Student: The target is a methylated-DNA-[protein]-cysteine S-methyltransferase DNA binding domain-containing protein from Actinomycetota: MTPEEYTEAVLRMVERIPSGRVMTYGAIADALADESGRNSARRVGTIMARHGGGVPWHRVVGAGGRLPPGHENEARRRLTAEGVPFRGDRVAPSAIN

The starting antibody Fv is: VH: EVQLVESGAEVKKPGSSVKVSCKASGDNFEDLALSWVRQAPGQGLEWMGGIIIFFNETNYAQKFQGRVTITADESTSTAYMELSSLRSEDTAVYYCARLELFINAGPKGGAYLDVWGQGTTVTVSS VL: QSALTQPASVSGSLGQSVTISCTGSSSNIGRYGYVSWYQQHPGKAPNLMIYDTKRASGVSNRFSGSKSGNTASLTISGLQAEDEADYYCSSLAGNIILVFGGGTKLTVL

Co-folded model of the target and the binder:
Amino acid sequence: MTPEEYTEAVLRMVERIPSGRVMTYGAIADALADESGRNSARRVGTIMARHGGGVPWHRVVGAGGRLPPGHENEARRRLTAEGVPFRGDRVAPSAIN
Amino acid sequence: EVQLVESGAEVKKPGSSVKVSCKASGDNFEDLALSWVRQAPGQGLEWMGGIIIFFNETNYAQKFQGRVTITADESTSTAYMELSSLRSEDTAVYYCARLELFINAGPKGGAYLDVWGQGTTVTVSS
Amino acid sequence: QSALTQPASVSGSLGQSVTISCTGSSSNIGRYGYVSWYQQHPGKAPNLMIYDTKRASGVSNRFSGSKSGNTASLTISGLQAEDEADYYCSSLAGNIILVFGGGTKLTVL
């Protein structure tokens, strides 16, 4: 799988995350492992940072429910409007699964 | 736990080239993005260029365009910065650093350099 | 021009607070431009202190970042002798292109 094809696969997966749900960068990477061989949460994060502006990027969170760096307030606002619960400044564990 | 270790100090003559290495450990090398930043004696930090290794994508500061080349060797987990046509003004400490990016939700996003190499002193003198 | 402007120096007394400014443009610090802050002691590599408004791992809560319009600020409270260093702001200026401010020397009196 080329870097361009991997990028498209990531963005397609993010586009399919329903309102009110989230996925972690690691979960996205794991879901693509069989198609691309080896994956990492960092690679997904880099793709989101470069190409994620047109997809529901607020529904992709770090380990422990960590909001997207640099966009925490906007992500929280959108996720709260979608009914996603929080524990402090992180998405609640129940919402991640 | 990513660590970046740079090559040793170099003394070069004007007109020659220098190639500084940056060996990464503690993470999958292909997943890194790296920047090169230099600092002349008594001066501030100056960004030179960077690479996103997975995409083999480089970009360079306009000042160095045509003189700087950044490459990566996945088999040795090492990135390289080569600066050609050296002048005395190129005397500096050269740092490699891991580049992290914020989501680009507009014309620009954010970035930061969270892991730094120890620096390589390059002295250009006749 | 995507220059970031910092004061050349600032000073403060032990235990007090100082603020270092970093002024850019609406395209780098304003709506979607974010700033990172670095501390550098003499002879050492820079250390990331703040990215946007968040502290880097292991950084004392005496350090805080904020922004308003095209200006980002680093505030250091409860000044200690070891805070004496050079401080740099940085932002994106293009596709993986960074720019640094000229640096600010903090003197602790």

All structures and binding effects here are computed predictions, not measurements.

Numbering each chain sequentially, is heavy-chain R to L at position 98 expected to increase affinity?

Tutor: Yes, an increase is expected. In CDR-H3, R98 presses against the target's R42, putting two positive charges together. Leucine only grazes R42, so the gain probably comes from relieving repulsion. Heavy-chain L32 also settles against R42, and heavy-chain E30 gains a salt bridge to target R38. This variant becomes the reference, the design on which the next swaps are made.

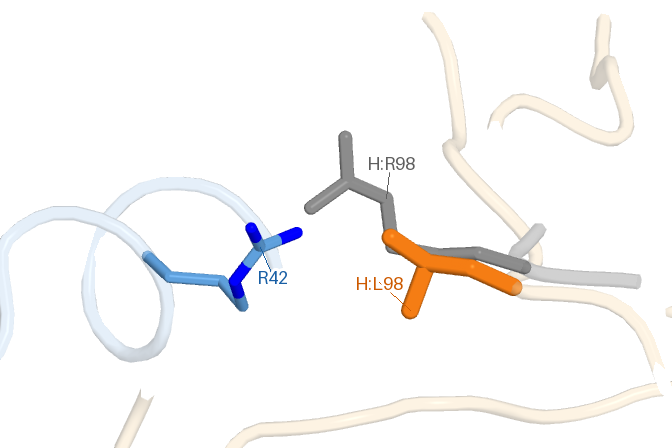
Heavy-chain R to L at position 98 beside target R42, with the old side chain gray, the new one orange and the target's residues blue. Here and below, any dashes link polar atoms that lie close in one sampled model; only those that persist from model to model count as bonds in the text.

Student: Would you expect heavy-chain F to Y at position 55, with F to I at 102, to loosen the binder's hold?

Tutor: No, the predicted hold tightens. In CDR-H2, Y55 keeps the contact with target P3, reaches H51 and hydrogen-bonds to T7, which a phenylalanine side chain cannot do. In CDR-H3, I102 rests on target P69 as F102 does. The added hydroxyl is a plausible cause, but this round cannot divide the credit. Both swaps carry forward.

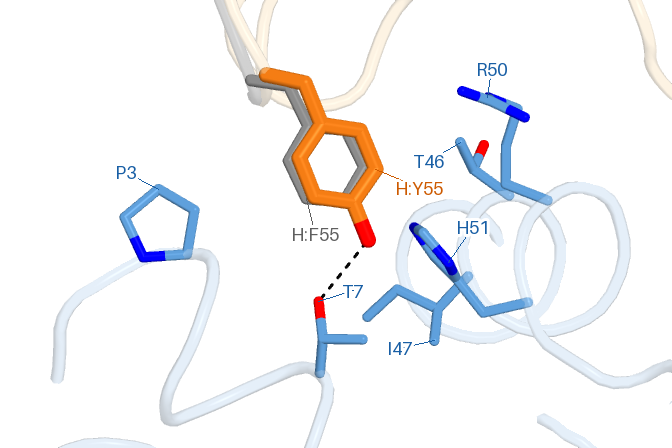
Heavy-chain F to Y at position 55, near target P3, T7 and H51.

Student: Where does heavy-chain E to Q at position 57 stand relative to the reference?

Tutor: Far behind in predicted binding. The salt bridge from this CDR-H2 residue to target R50 becomes a hydrogen bond, and heavy-chain Y55 loses touch with target H51. Glutamine is about the size of glutamate, which suggests that the charge is what matters. E57 stays.

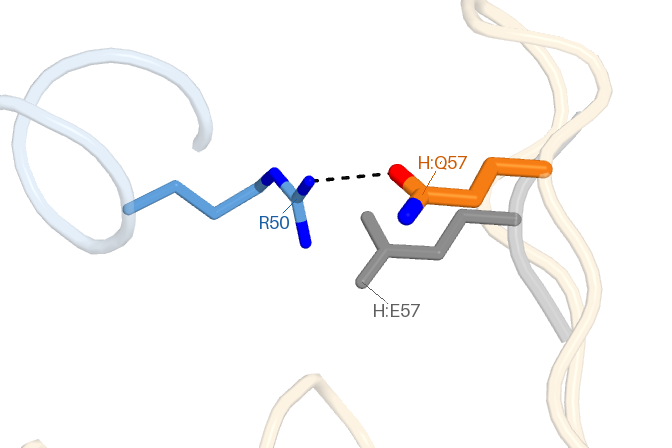
Heavy-chain E to Q at position 57, beside target R50.

Student: What is the predicted consequence of heavy-chain D to S at position 31 with Y to F at 55?

Tutor: Decline, and a large one. In CDR-H1, D31 forms a salt bridge with target R43 and a hydrogen bond with S40. Serine still touches R43 and hydrogen-bonds to it, but offers no charge. F55 gives up target T7 and H51, and light-chain K54 loses its salt bridge to target E72. Either swap could be responsible, and neither is kept.

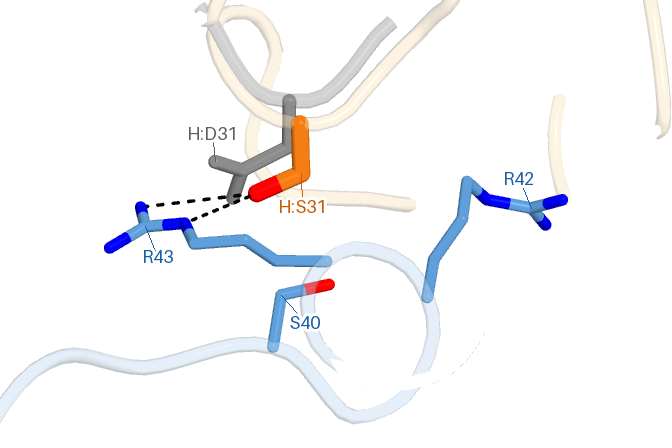
Heavy-chain D to S at position 31, with target S40, R42 and R43.

Student: Are light-chain Y to F at position 34 and K to N at 54 expected to increase affinity?

Tutor: Yes, an increase is expected. Either ring at CDR-L1 position 34 lies against target G70, while N54 in CDR-L2 trades a salt bridge with target E72 for a hydrogen bond. That hardly explains a gain, so neighbors may contribute: light-chain Y51 now hydrogen-bonds to target R66 and meets P69, and heavy-chain Y55 reaches target R50. Both swaps join the reference.

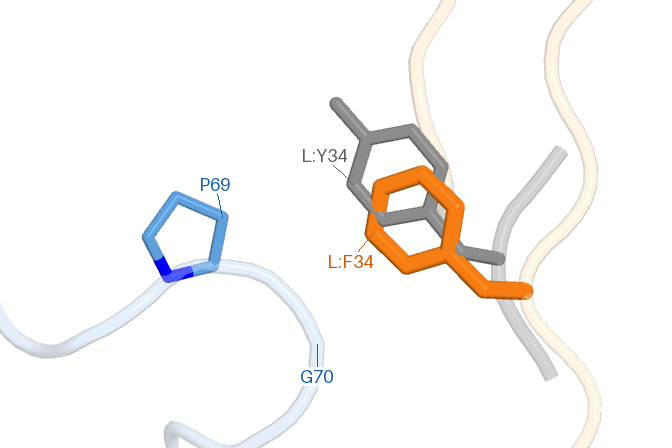
Light-chain Y to F at position 34, beside target P69 and G70.

Student: Would heavy-chain Y to E at position 55, with I to A at 103, loosen the hold?

Tutor: Yes, it is predicted to loosen. In CDR-H3, I103 nestles against the target's hydrophobic M48, A49 and W57. Alanine reaches only M48, though the backbone hydrogen bond to target H71 survives. E55 leaves target P3 and T7 but gains a salt bridge to R50 and a hydrogen bond to H51. Lost packing may outweigh those gains, and the pair is dropped.

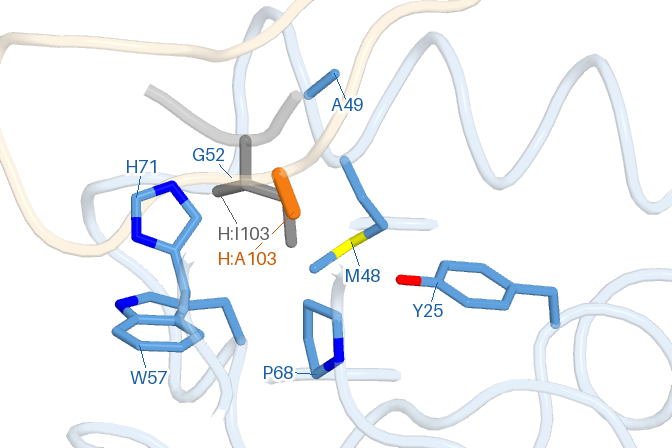
Heavy-chain I to A at position 103, among target M48, A49, W57 and H71.

Student: Where does heavy-chain L to R at position 98, with light-chain L to V at position 98, stand?

Tutor: Behind the reference, as modelled. Arginine again brings positive charge beside target R42, and heavy-chain L32 loses its contact there. The light-chain position makes no lasting target contact with either residue, so repulsion is the likelier cause. The reference stands.

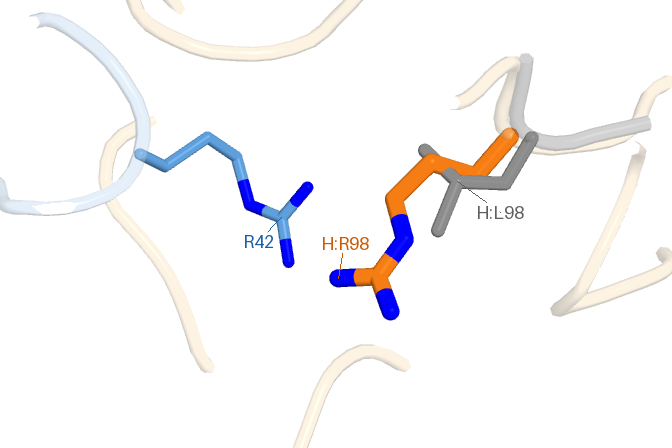
Heavy-chain L to R at position 98, beside target R42.

Student: How would you sum up heavy-chain L to R at position 101?

Tutor: A steep predicted decline. L101 in CDR-H3 lies along target R50, whereas arginine only brushes A49 and R50. Heavy-chain I52 also loses its R50 contact. A positive side chain probably disrupts the nonpolar packing around that positive target residue, so leucine stays.

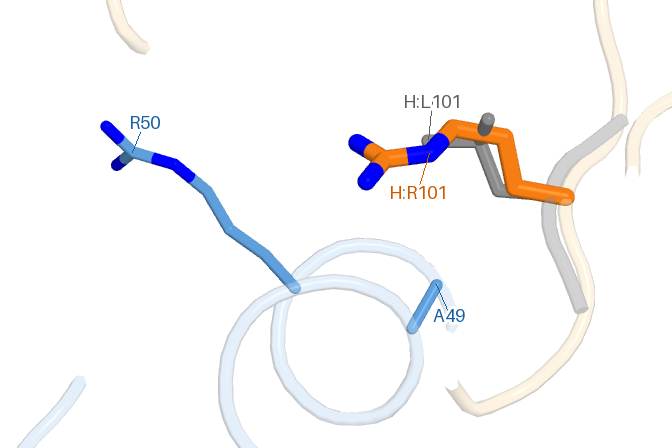
Heavy-chain L to R at position 101, with target A49 and R50.

Student: Should heavy-chain I to F at position 52, with E to T at 57, increase affinity?

Tutor: No, a large decrease is expected. In the reference, both CDR-H2 residues engage target R50, I52 through packing and E57 through a salt bridge. The variant cannot be placed reliably on the target, so crowding by the ring and loss of charge are only possible explanations. Neither swap is kept.

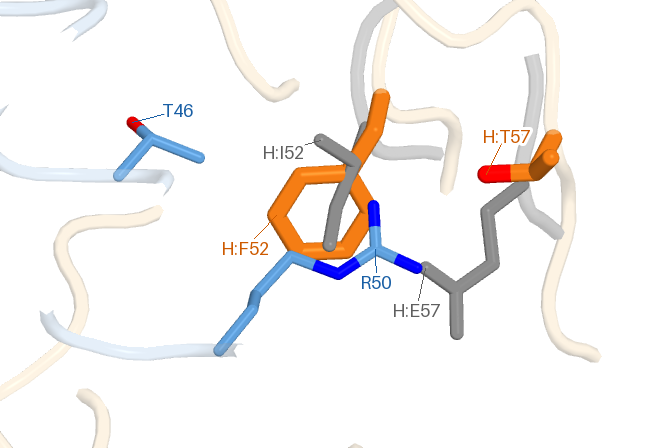
Heavy-chain I to F at position 52 and E to T at 57, near target T46 and R50.

Student: Would you expect heavy-chain E to I at position 30, with I to T at 103, to loosen the hold?

Tutor: No, the predicted hold is about unchanged. I30 gives up salt bridges to target R38 and R43. T103 keeps target M48, W57 and H71, loses A49 and adds a hydrogen bond to Y25, while heavy-chain N104 gains a backbone hydrogen bond to target M48. Gains and losses may cancel. The reference stays as it is.

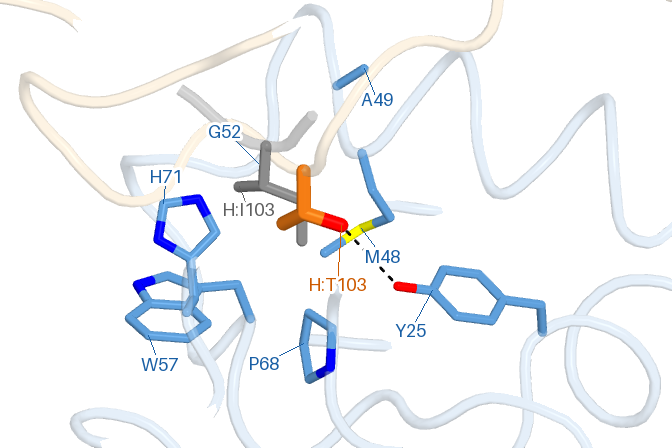
Heavy-chain I to T at position 103, among target Y25, M48, W57 and H71.

Student: Where does heavy-chain N to Y at position 104, with K to I at 108, rank?

Tutor: Behind the reference in predicted binding. Y104 leans on target A49 but lacks the backbone-to-backbone hydrogen bond that N104 makes there. I108 scarcely reaches target H71, against which K108 rests. Either CDR-H3 change could worsen the loop's fit, and both are set aside.

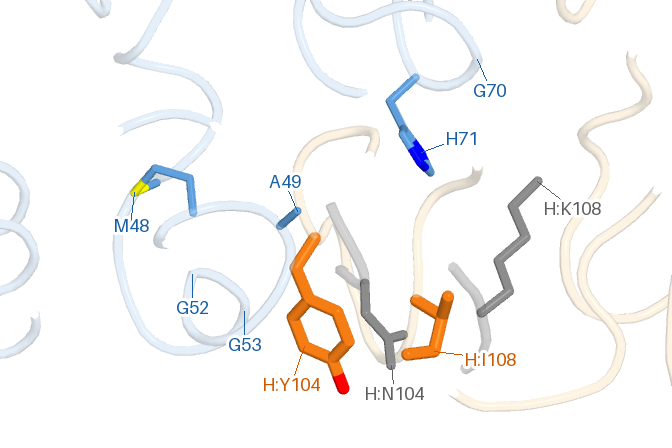
Heavy-chain N to Y at position 104 and K to I at 108, near target A49 and H71.

Student: Briefly, what follows from heavy-chain D to Y at position 27 with E to Q at 57?

Tutor: A large computed decline. In CDR-H1, Y27 lies against target R42 and hydrogen-bonds to its backbone and to S40, but the salt bridge to R42 is gone. Q57 likewise offers target R50 only a hydrogen bond. Since Q57 alone is already very costly, the tyrosine's share is unclear. Both acids stay.

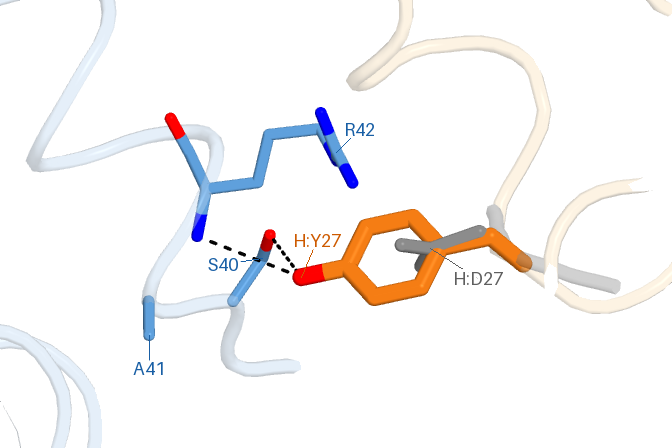
Heavy-chain D to Y at position 27, beside target S40 and R42.

Student: Is heavy-chain D to W at position 31, with I to S at 103, expected to increase affinity?

Tutor: No, a large decrease is expected. There is no trustworthy pose from which to read new contacts. Tryptophan cannot replace D31's salt bridge to target R43, and serine is small and polar for the patch around target M48 and W57, so both may hurt. The reference is unchanged.

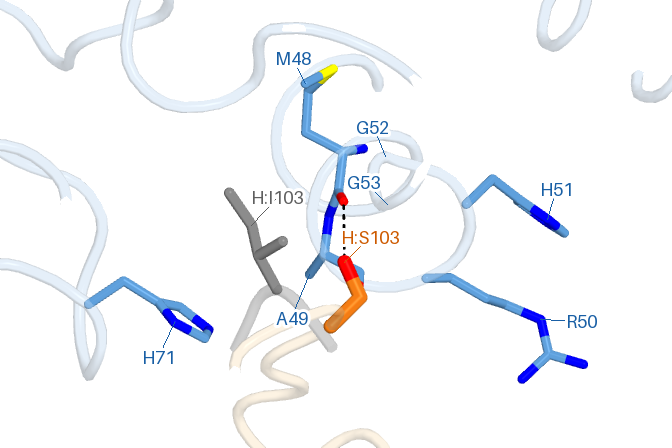
Heavy-chain I to S at position 103, near target M48, A49 and H71.

Student: Would heavy-chain D to R at position 27 loosen the hold?

Tutor: Yes, the predicted hold loosens greatly. D27 pairs with target R42, and this swap reverses its charge. Repulsion is a reasonable inference, although the variant's placement is too uncertain to show it. D27 stays.

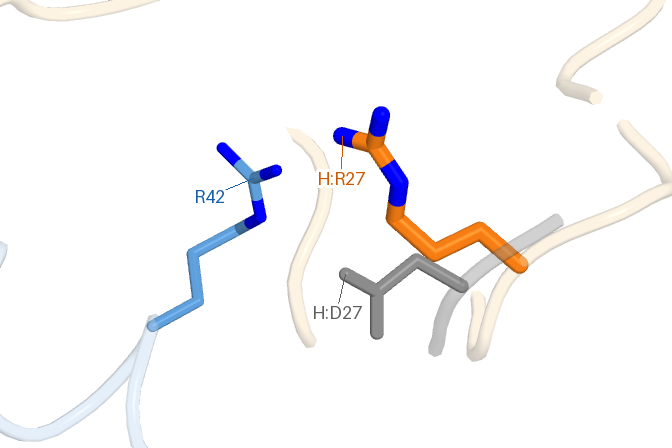
Heavy-chain D to R at position 27, with target R42.

Student: Where does heavy-chain D to L at position 27, with D to E at 31, stand?

Tutor: Far behind the reference in the predictions, again without a dependable pose. Leucine removes a charged partner for target R42. Glutamate keeps the charge at 31, but its extra length might spoil the fit against target S40 and R43. This round cannot separate the two, and neither is kept.

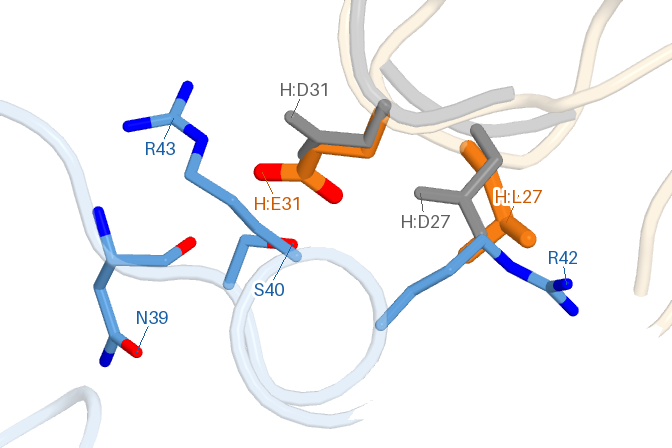
Heavy-chain D to L at position 27 and D to E at 31, near target S40, R42 and R43.

Student: What is predicted for heavy-chain Y to E at position 55 with P to K at 107?

Tutor: Improvement. E55 gives up target P3 and T7, but stays against R50, adds a salt bridge to it and hydrogen-bonds to H51. Position 107 in CDR-H3 makes no lasting target contact either way, though neighboring K108 now meets target G70. Both swaps enter the reference, and neither can take sole credit. In hindsight, alanine at heavy-chain 103 looks the likelier problem in the earlier E55 round.

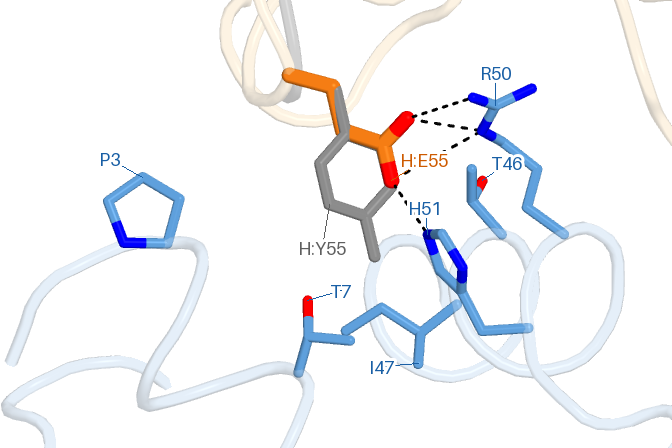
Heavy-chain Y to E at position 55, with target P3, T7, R50 and H51.

Student: Are heavy-chain L to D at position 98 and I to E at 102 expected to increase affinity?

Tutor: No, a decrease is expected. D98 gains a salt bridge to target R42, but heavy-chain D27 loses its own, and heavy-chain D31 and L32 lose their packing there. The new acid may simply compete with existing partners. E102 still touches target P69, a nonpolar ring that offers its charge nothing. Neither swap carries forward.

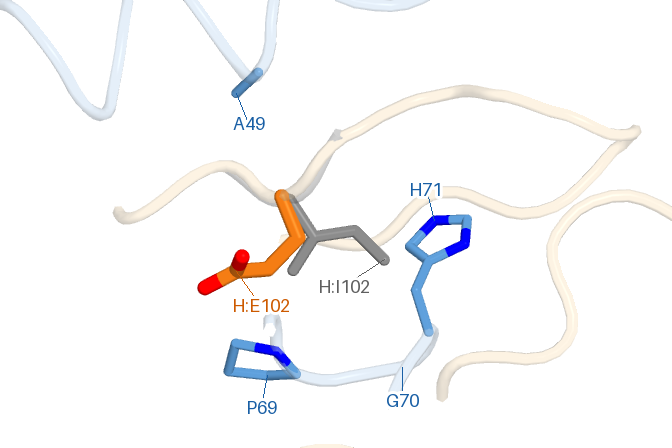
Heavy-chain I to E at position 102, near target P69 and G70.

Student: Would heavy-chain K to G at position 107, with light-chain N to P at position 95, loosen the hold?

Tutor: No, the modelled hold is about the same. Neither residue at 107 touches the target consistently. In CDR-L3, P95 loses asparagine's hydrogen bond to target R50, but light-chain I96 moves against R50, perhaps compensating. The reference stands.

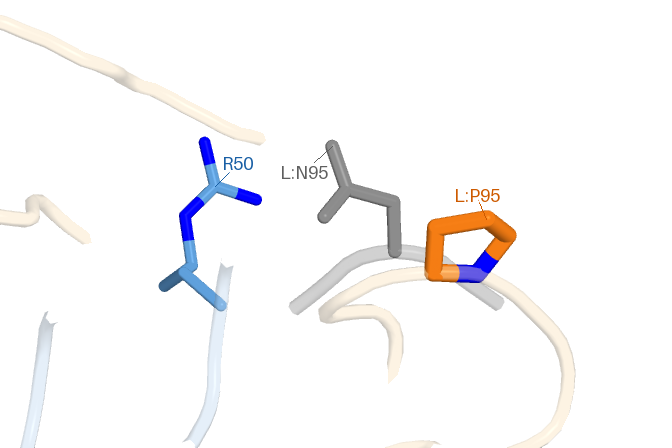
Light-chain N to P at position 95, beside target R50.

Student: Which design is best overall?

Tutor: The current reference, predicted to bind far better than the start: VH: EVQLVESGAEVKKPGSSVKVSCKASGDNFEDLALSWVRQAPGQGLEWMGGIIIFENETNYAQKFQGRVTITADESTSTAYMELSSLRSEDTAVYYCALLELIINAGKKGGAYLDVWGQGTTVTVSS VL: QSALTQPASVSGSLGQSVTISCTGSSSNIGRYGFVSWYQQHPGKAPNLMIYDTNRASGVSNRFSGSKSGNTASLTISGLQAEDEADYYCSSLAGNIILVFGGGTKLTVL

It carries heavy-chain F to E at position 55, R to L at 98, F to I at 102 and P to K at 107, plus light-chain Y to F at 34 and K to N at 54. Its interface is modelled with confidence.

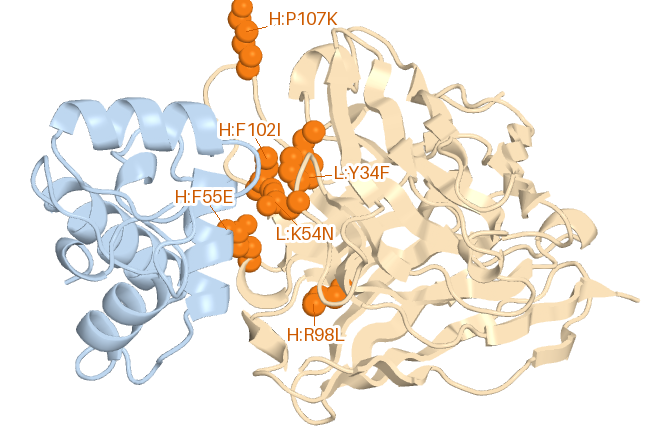
The whole final complex, with the target pale blue, the binder pale orange and side chains that differ from the start as orange spheres.

Student: So what does this target want from a binder?

Tutor: The predictions favor well-placed acids facing its arginines: heavy-chain D27 and E100 at target R42, heavy-chain D31 at target R43, and heavy-chain E55 and E57 at target R50. Single swaps support D27 and E57 most directly.

They also favor nonpolar packing, with heavy-chain I52 and L101 against target R50, heavy-chain I102 on target P69, and an uncharged leucine at heavy-chain 98. Heavy-chain 103 seems to need enough bulk to reach target M48 and W57, as isoleucine and threonine do.

They argue against positive charge at heavy-chain 27, 98 or 101, against neutralizing heavy-chain E57, and, less directly, against adding an acid where it displaces an arginine's existing partners.